Mutating a minibinder against Deinococcus NusB

The target is the transcription antitermination factor NusB from Deinococcus.

Target sequence: MTDAPRRPQRPRPSGDRPGPFNPARELAVRVLLRVLDADAFAAPTLDAALQQAHLPTRDAGLATHIVYGTLRHAPSLTRSLNALLTGDTHPKTRTLLMAGAFEKLFLGTPPHAVASEYVNLARGARLAPRAS

Starting binder sequence: MSSEEEEINIKILLKVALPVLSSDESKESKIKLIKKAIKQYEKLIKKYPNKEYKKQLEAFKKFLKKLEQ

Co-folded model of the target and the binder:
Amino acid sequence: MTDAPRRPQRPRPSGDRPGPFNPARELAVRVLLRVLDADAFAAPTLDAALQQAHLPTRDAGLATHIVYGTLRHAPSLTRSLNALLTGDTHPKTRTLLMAGAFEKLFLGTPPHAVASEYVNLARGARLAPRAS
Amino acid sequence: MSSEEEEINIKILLKVALPVLSSDESKESKIKLIKKAIKQYEKLIKKYPNKEYKKQLEAFKKFLKKLEQ
């Protein structure tokens, strides 16, 4: 009796993984929080984060686009958000709203999808707790 | 502040702010979304009393009055 080699199992679709958060968005928000709240410089902060994360090229491009797009439009995004929000909004919350607003307004992502993605990011342990 | 409290707050804010800031969202839909956010904020404040949430609730009510004119 000879044992046949085990046939490798077929890979499962990776689609069952994206539900909690998108790694490009998570990295972008982490960088934005440091830039907007802690006055870090955008380019070195983003470059260091990308080097550590080893994202696929497409995800690195998306993260870069969200970071610089949000910063480029920050004055108008801030004015729009201030029409609804008090000045006491916590930095983590404001940063999530800024990145989400950029994505909705300039990348065309449906608003319910953006809200779902950014709520999932808020649950993620990798974002710093809000500063008081 | 608990992670539950923070998550509830962020969810309310994201779900109201993104559509309300959009020019594609109708005025009538914006009114419905703001009214929903007000109700959710009243529940948030009942569970987690906070002076800043009360300020935010008043900001929502003011925005609603402006939309309804």

All structures and binding effects described here are predicted by computation, not measured in a laboratory.

Problem. The starting binder is the template, the best design so far. Ala59, in its third helix, only grazes the target's Leu84 and Thr86. What does p.Ala59Phe do?

Solution. Predicted affinity is about the same, so the template stays. The ring rests against target Leu85 and Thr86, but covering this loop apparently adds little.

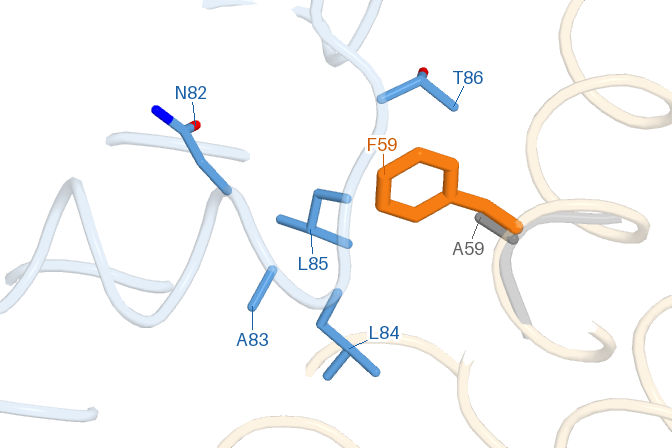
The site of p.Ala59Phe near target Leu84, Leu85 and Thr86, with the old side chain gray, the new one orange and target residues blue. In every panel, a dashed line is a polar contact in that particular model; only those that persist from model to model count as bonds in the text.

Problem. Binder Gln56, also in the third helix, hydrogen-bonds to the backbone of target Leu84 and Thr86 and lies against Leu85 and Thr86. How does p.Gln56Glu fare?

Solution. The variant is predicted to bind far more weakly, and it cannot be placed reliably on the target. Glutamate has glutamine's shape, but it is charged and cannot donate hydrogen bonds, so it probably makes a poor partner for this stretch of backbone.

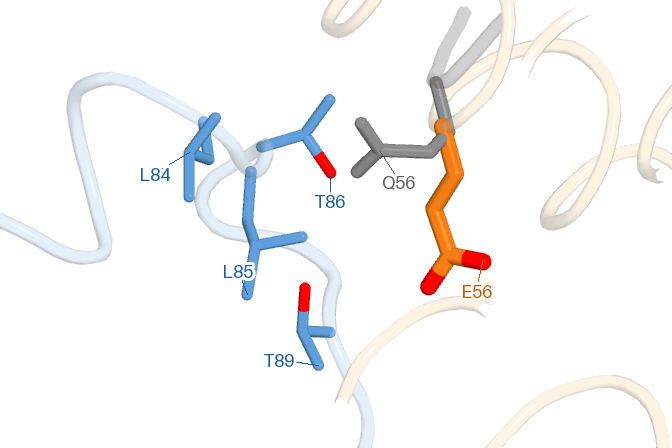
Mutation p.Gln56Glu beside target Leu84, Leu85, Thr86 and Thr89.

Problem. Met1, at the binder's loose amino terminus, touches target Arg130. What follows from p.Met1Lys?

Solution. The mutation is predicted to be harmless but brings no gain, and is not kept. Lysine makes no lasting contact with the target, which suggests that the methionine contributes little.

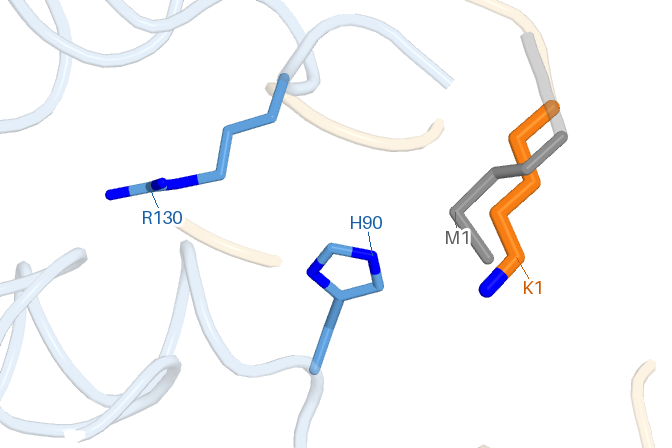
Mutation p.Met1Lys with target His90 and Arg130.

Problem. Leu14, in the binder's first helix, sits among target Leu97, Ala115, Tyr118 and Val119. What is the effect of p.Leu14Glu?

Solution. This variant comes out behind in the prediction. Of those partners, glutamate keeps only Leu97. The pocket is largely nonpolar and probably offers nothing to repay a carboxylate for leaving water.

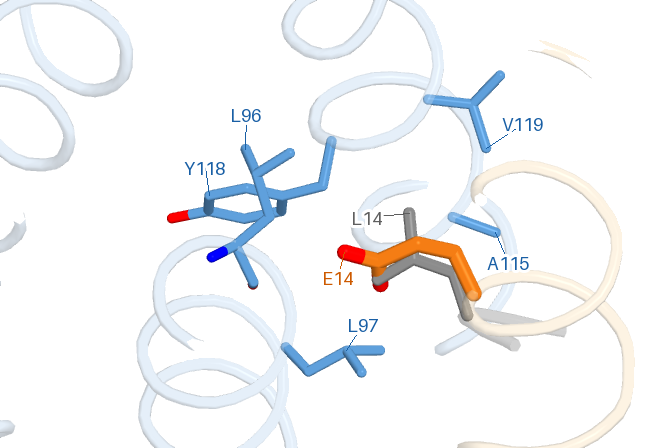
Mutation p.Leu14Glu among target Leu97, Ala115, Tyr118 and Val119.

Problem. Its neighbor in the binder, Leu13, leans on target Leu97. How does p.Leu13Phe compare with the template?

Solution. Predicted affinity is lower. The ring keeps Leu97 and reaches target Leu85, but binder Gln56 loses its own contact with Leu85. The bulkier side chain may be crowding a residue that already fits well.

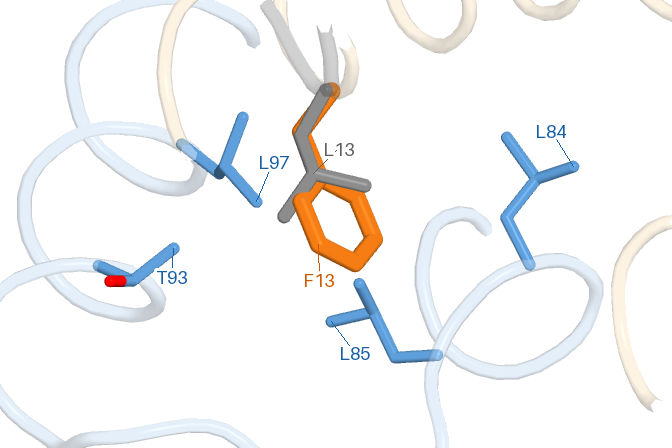
Mutation p.Leu13Phe with target Leu84, Leu85, Thr93 and Leu97.

Problem. Binder Leu21, late in the first helix, nestles against target Ser80 and Leu81. What happens with p.Leu21Trp?

Solution. The variant is expected to be a weaker binder. Tryptophan keeps both partners, reaches target Ala101 and hydrogen-bonds to the Ser80 backbone, while binder Leu18 comes away from target Gly100. The indole may be too large to settle here without disturbing its neighbors.

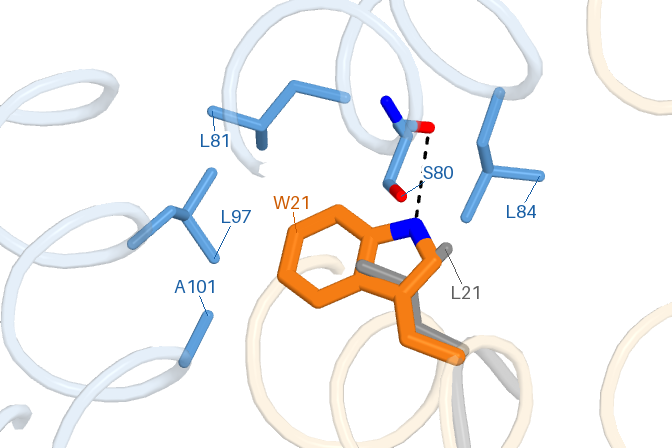
Mutation p.Leu21Trp near target Ser80, Leu81 and Ala101.

Problem. The template still has Leu14 against target Leu97, Ala115, Tyr118 and Val119. What does p.Leu14Phe do?

Solution. It is predicted to bind more tightly and becomes the template. Phenylalanine holds on to Leu97, Ala115 and Tyr118 and exchanges Val119 for Leu96. A larger side chain that is still nonpolar probably fills the pocket better. Binder Leu18 loses target Gly100 here too, so that loss need not be costly in itself.

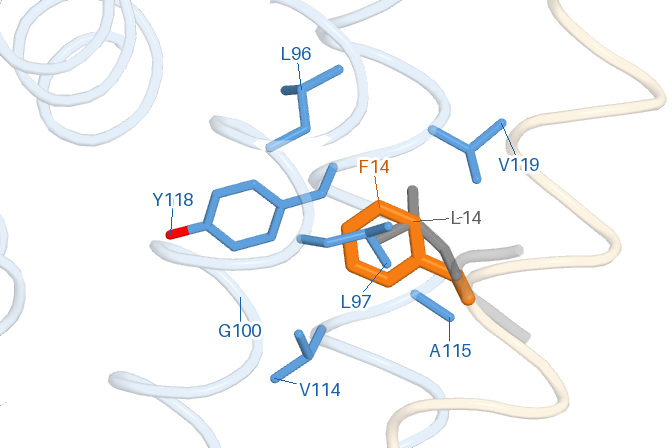
Mutation p.Leu14Phe among target Leu96, Leu97, Ala115, Tyr118 and Val119.

Problem. The template now carries Phe14, and its Leu21 still meets target Ser80 and Leu81. How does p.Leu21Arg fare?

Solution. Predicted affinity is much lower. Arginine lies along target Ser80 and Ala83, giving up Leu81 and forming no salt bridge. Together with the tryptophan result, this suggests a site for a nonpolar side chain of moderate size.

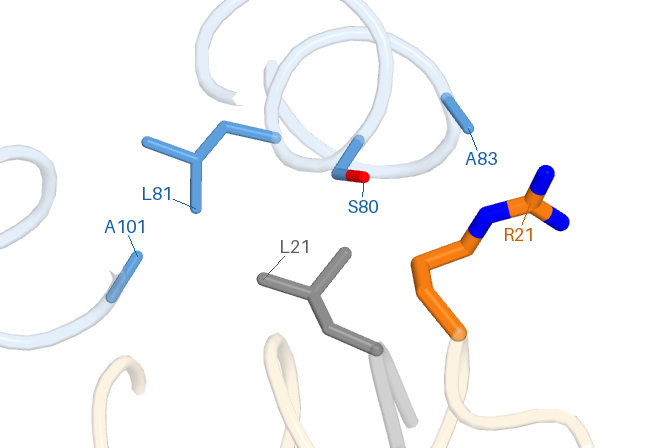
Mutation p.Leu21Arg beside target Ser80, Leu81 and Ala83.

Problem. Ala17, in the binder's first helix, just brushes target Leu81, Leu84 and Leu97. What comes of p.Ala17Glu?

Solution. The variant comes out far behind in the prediction. Glutamate presses on Leu81 and Leu97, and the binder shifts: its Leu18, Leu21 and Gln56 lose target Ala101, Leu81 and Thr86, respectively. A longer, charged side chain among leucines probably pries the surfaces apart. Light contact does not mean that a position is free to change.

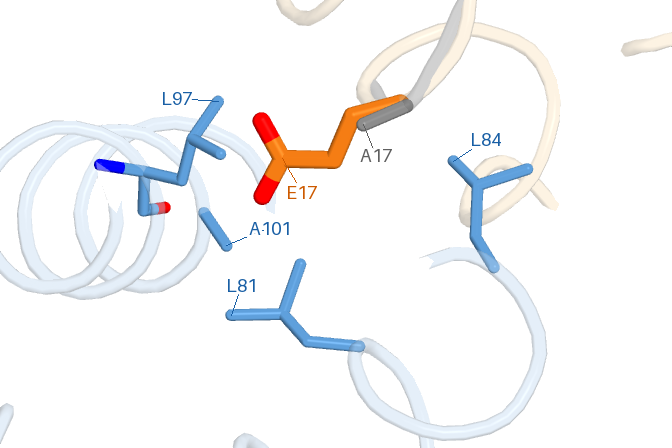
Mutation p.Ala17Glu facing target Leu81, Leu84 and Leu97.

Problem. Phe63, in the binder's third helix, covers target Ala83 and Leu84. What is the effect of p.Phe63Trp?

Solution. The mutation is predicted to be harmful. Tryptophan keeps both contacts and adds a hydrogen bond to the Ala83 backbone, so the contacts do not explain the decline.

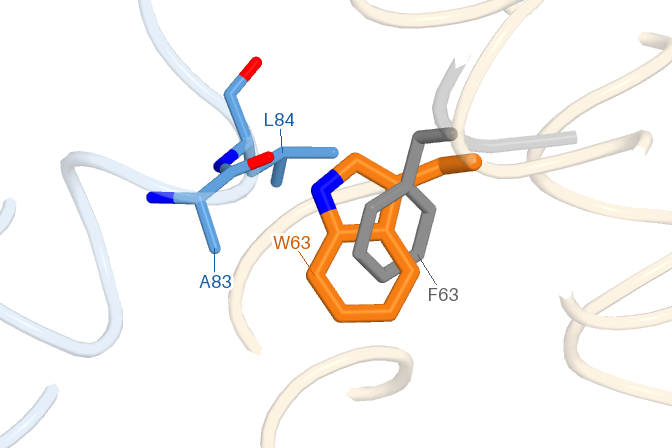
Mutation p.Phe63Trp against target Ala83 and Leu84.

Problem. Pro19, in the binder's first helix, touches target Pro111 in the starting design but has no persistent partner in the current template. What does p.Pro19Ala do?

Solution. This is expected to be a much weaker binder, and no trustworthy placement on the target emerges. Direct contacts cannot account for that. Proline tends to bend a helix, so it may give this one the shape that presents Leu18 and Leu21 to the target.

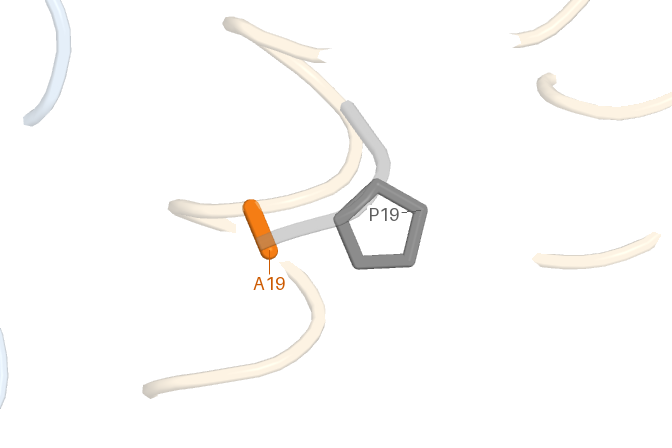
Mutation p.Pro19Ala, with the variant laid onto the template's pose and no target residue near enough to draw.

Problem. Binder Ser22, in the loop after the first helix, hydrogen-bonds to target Lys104. How does p.Ser22Phe fare?

Solution. The variant is predicted to bind far more tightly and takes over as the template. The ring settles among target Leu77, Ser80, Leu81, Ala101 and Leu105, while the backbone at position 22 hydrogen-bonds to Lys104. Binder Ser23 now bonds to that lysine too, and binder Val16 and Leu21 gain contact with target Leu84. The likely reason is that phenylalanine fills a hydrophobic hollow that serine leaves empty, without sacrificing the polar link.

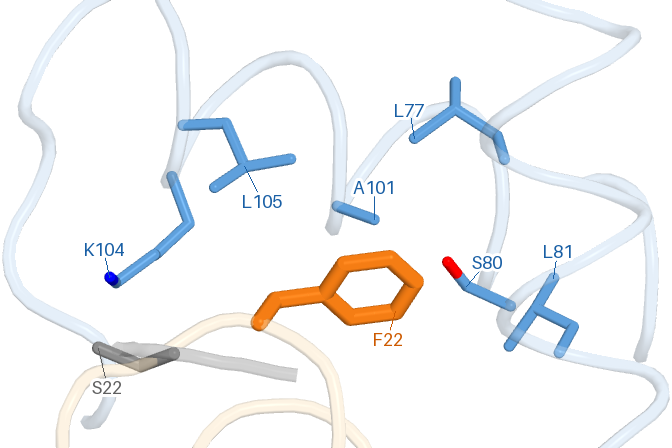
Mutation p.Ser22Phe among target Leu77, Ser80, Leu81, Ala101, Lys104 and Leu105.

Problem. In the template with Phe14 and Phe22, Ala59 still only skims target Leu84 and Thr86. What does p.Ala59Phe do in this setting?

Solution. Again the prediction is about level, and alanine stays. The ring now touches target Leu84 as well as Leu85 and Thr86. Perhaps it remains too exposed at this edge for the added contact to pay.

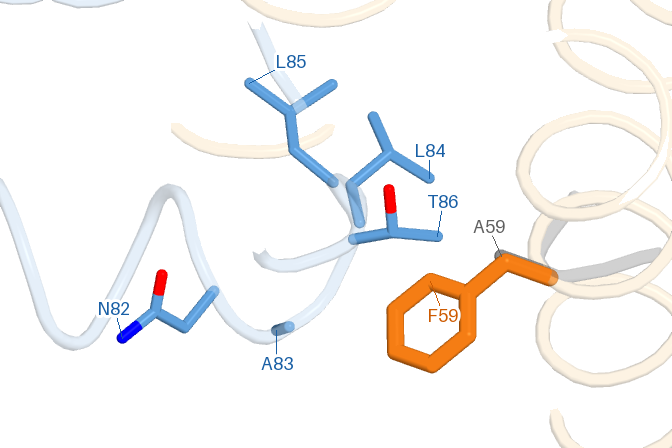
Mutation p.Ala59Phe in the updated template, near target Leu84, Leu85 and Thr86.

Problem. Binder Phe14 is surrounded by target Leu96, Leu97, Val114, Ala115 and Tyr118. What follows from p.Phe14Lys?

Solution. The mutation is predicted to be very harmful. Lysine lies against Leu96, Leu97, Tyr118 and Val119 but loses Val114 and Ala115. Binder Leu18 trades target Val114 for Leu97, while binder Glu7 and Leu13 lose target Val119 and Leu97, respectively. Since glutamate also does poorly here, the pocket seems to disfavor charge of either sign.

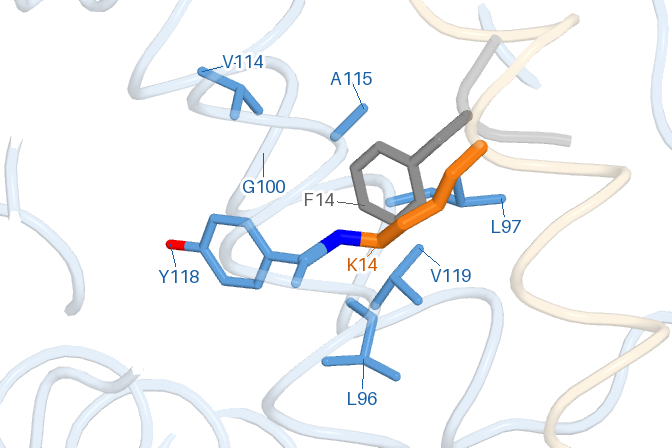
Mutation p.Phe14Lys among target Leu96, Leu97, Val114, Ala115, Tyr118 and Val119.

Problem. Asp24, in the binder loop that holds Phe22, has no regular contact with the target. How does p.Asp24Glu compare?

Solution. Predicted affinity is essentially unchanged, and the template stands. Glutamate finds no steady partner either, so the swap probably just lengthens an acidic side chain in solvent.

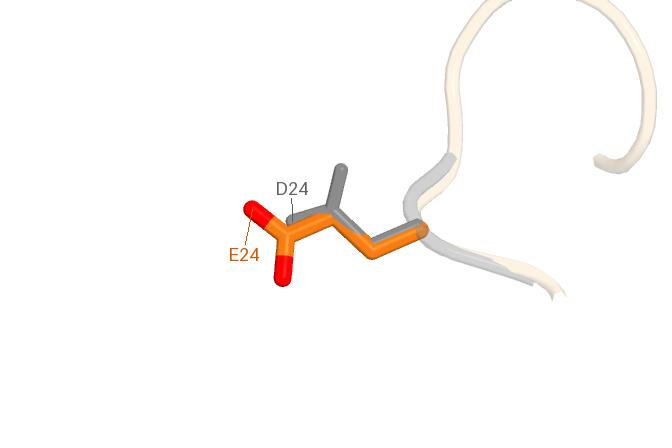
Mutation p.Asp24Glu, with no target residue close enough to show.

Problem. Ile10, in the binder's first helix, rests on target Thr93, Leu96 and Val119. What happens with p.Ile10Leu?

Solution. The variant comes out about even in the prediction and is not carried forward. Leucine keeps Thr93 and Leu96 but not Val119, and binder Glu7 no longer packs against target Arg123. Similar size and hydrophobicity apparently matter more here than exact branching.

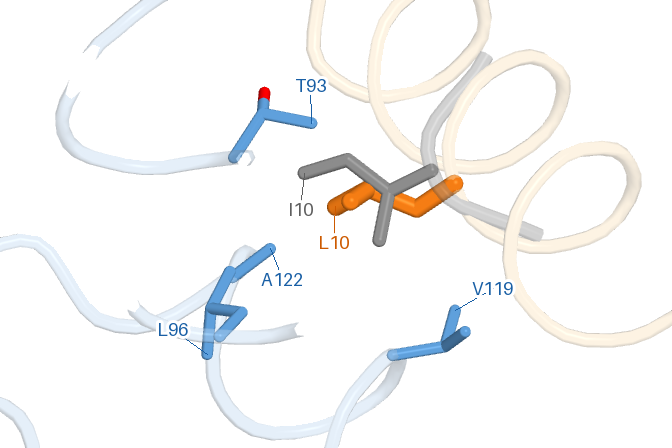
Mutation p.Ile10Leu beside target Thr93, Leu96 and Val119.

Problem. In the current template, Met1 has no stable contact with the target. What is the effect of p.Met1Asn?

Solution. The change is predicted to be neutral, and methionine stays. Asparagine makes no lasting contact either. As with lysine, the result suggests that this terminus matters little to the interface.

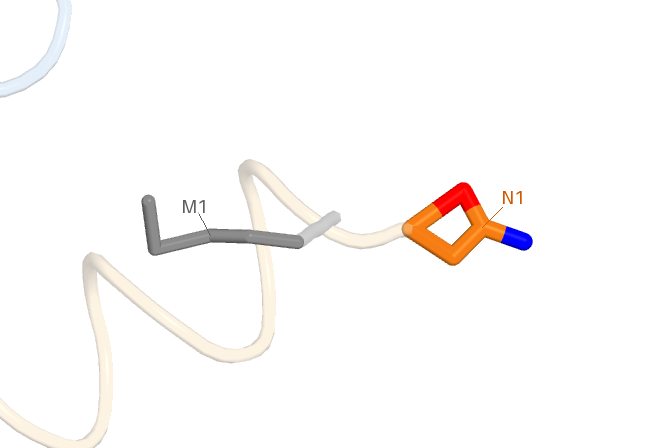
Mutation p.Met1Asn, with the template laid onto the variant's pose and no target residue within drawing range.

The best design overall carries p.Leu14Phe and p.Ser22Phe. Its modelled interface is a confident one, and it is predicted to bind far more tightly than the starting binder.

Final binder sequence: MSSEEEEINIKILFKVALPVLFSDESKESKIKLIKKAIKQYEKLIKKYPNKEYKKQLEAFKKFLKKLEQ

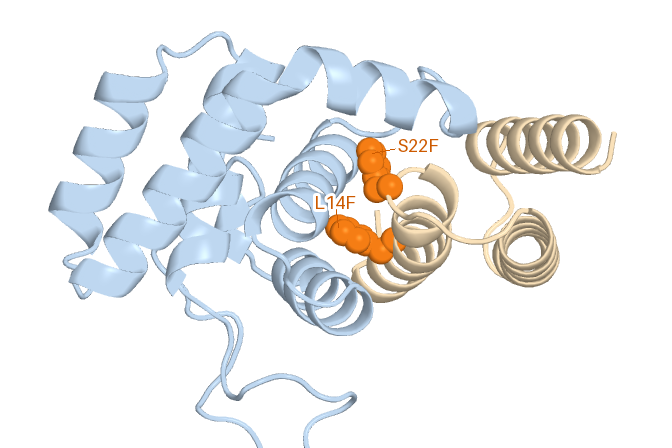
The final complex, with the target pale blue, the binder pale orange and the side chains from p.Leu14Phe and p.Ser22Phe as orange spheres.

Against this target, the predictions favor filling two hydrophobic pockets with phenylalanine: binder position 14 by target Leu96, Leu97 and Tyr118, and position 22 by target Leu77, Leu81 and Leu105. Around them, they favor binder Leu13, Ala17 and Leu21 over the larger or charged replacements tried, with isoleucine or leucine at 10 and proline kept at 19. On the third helix, they favor neutral Gln56 for the target backbone at Leu84 and Thr86, and Phe63 over tryptophan. Salt bridges from binder Glu6, Glu7 and Lys55 to target Lys92, Arg123 and Asp88, respectively, persist in the model, though their value is untested. Binder positions 1, 24 and 59 appear indifferent to the changes tried. The predictions weigh against charge at binder positions 14, 17, 21 and 56, and against extra bulk at 13, 21 and 63, even where it brings a new contact or hydrogen bond.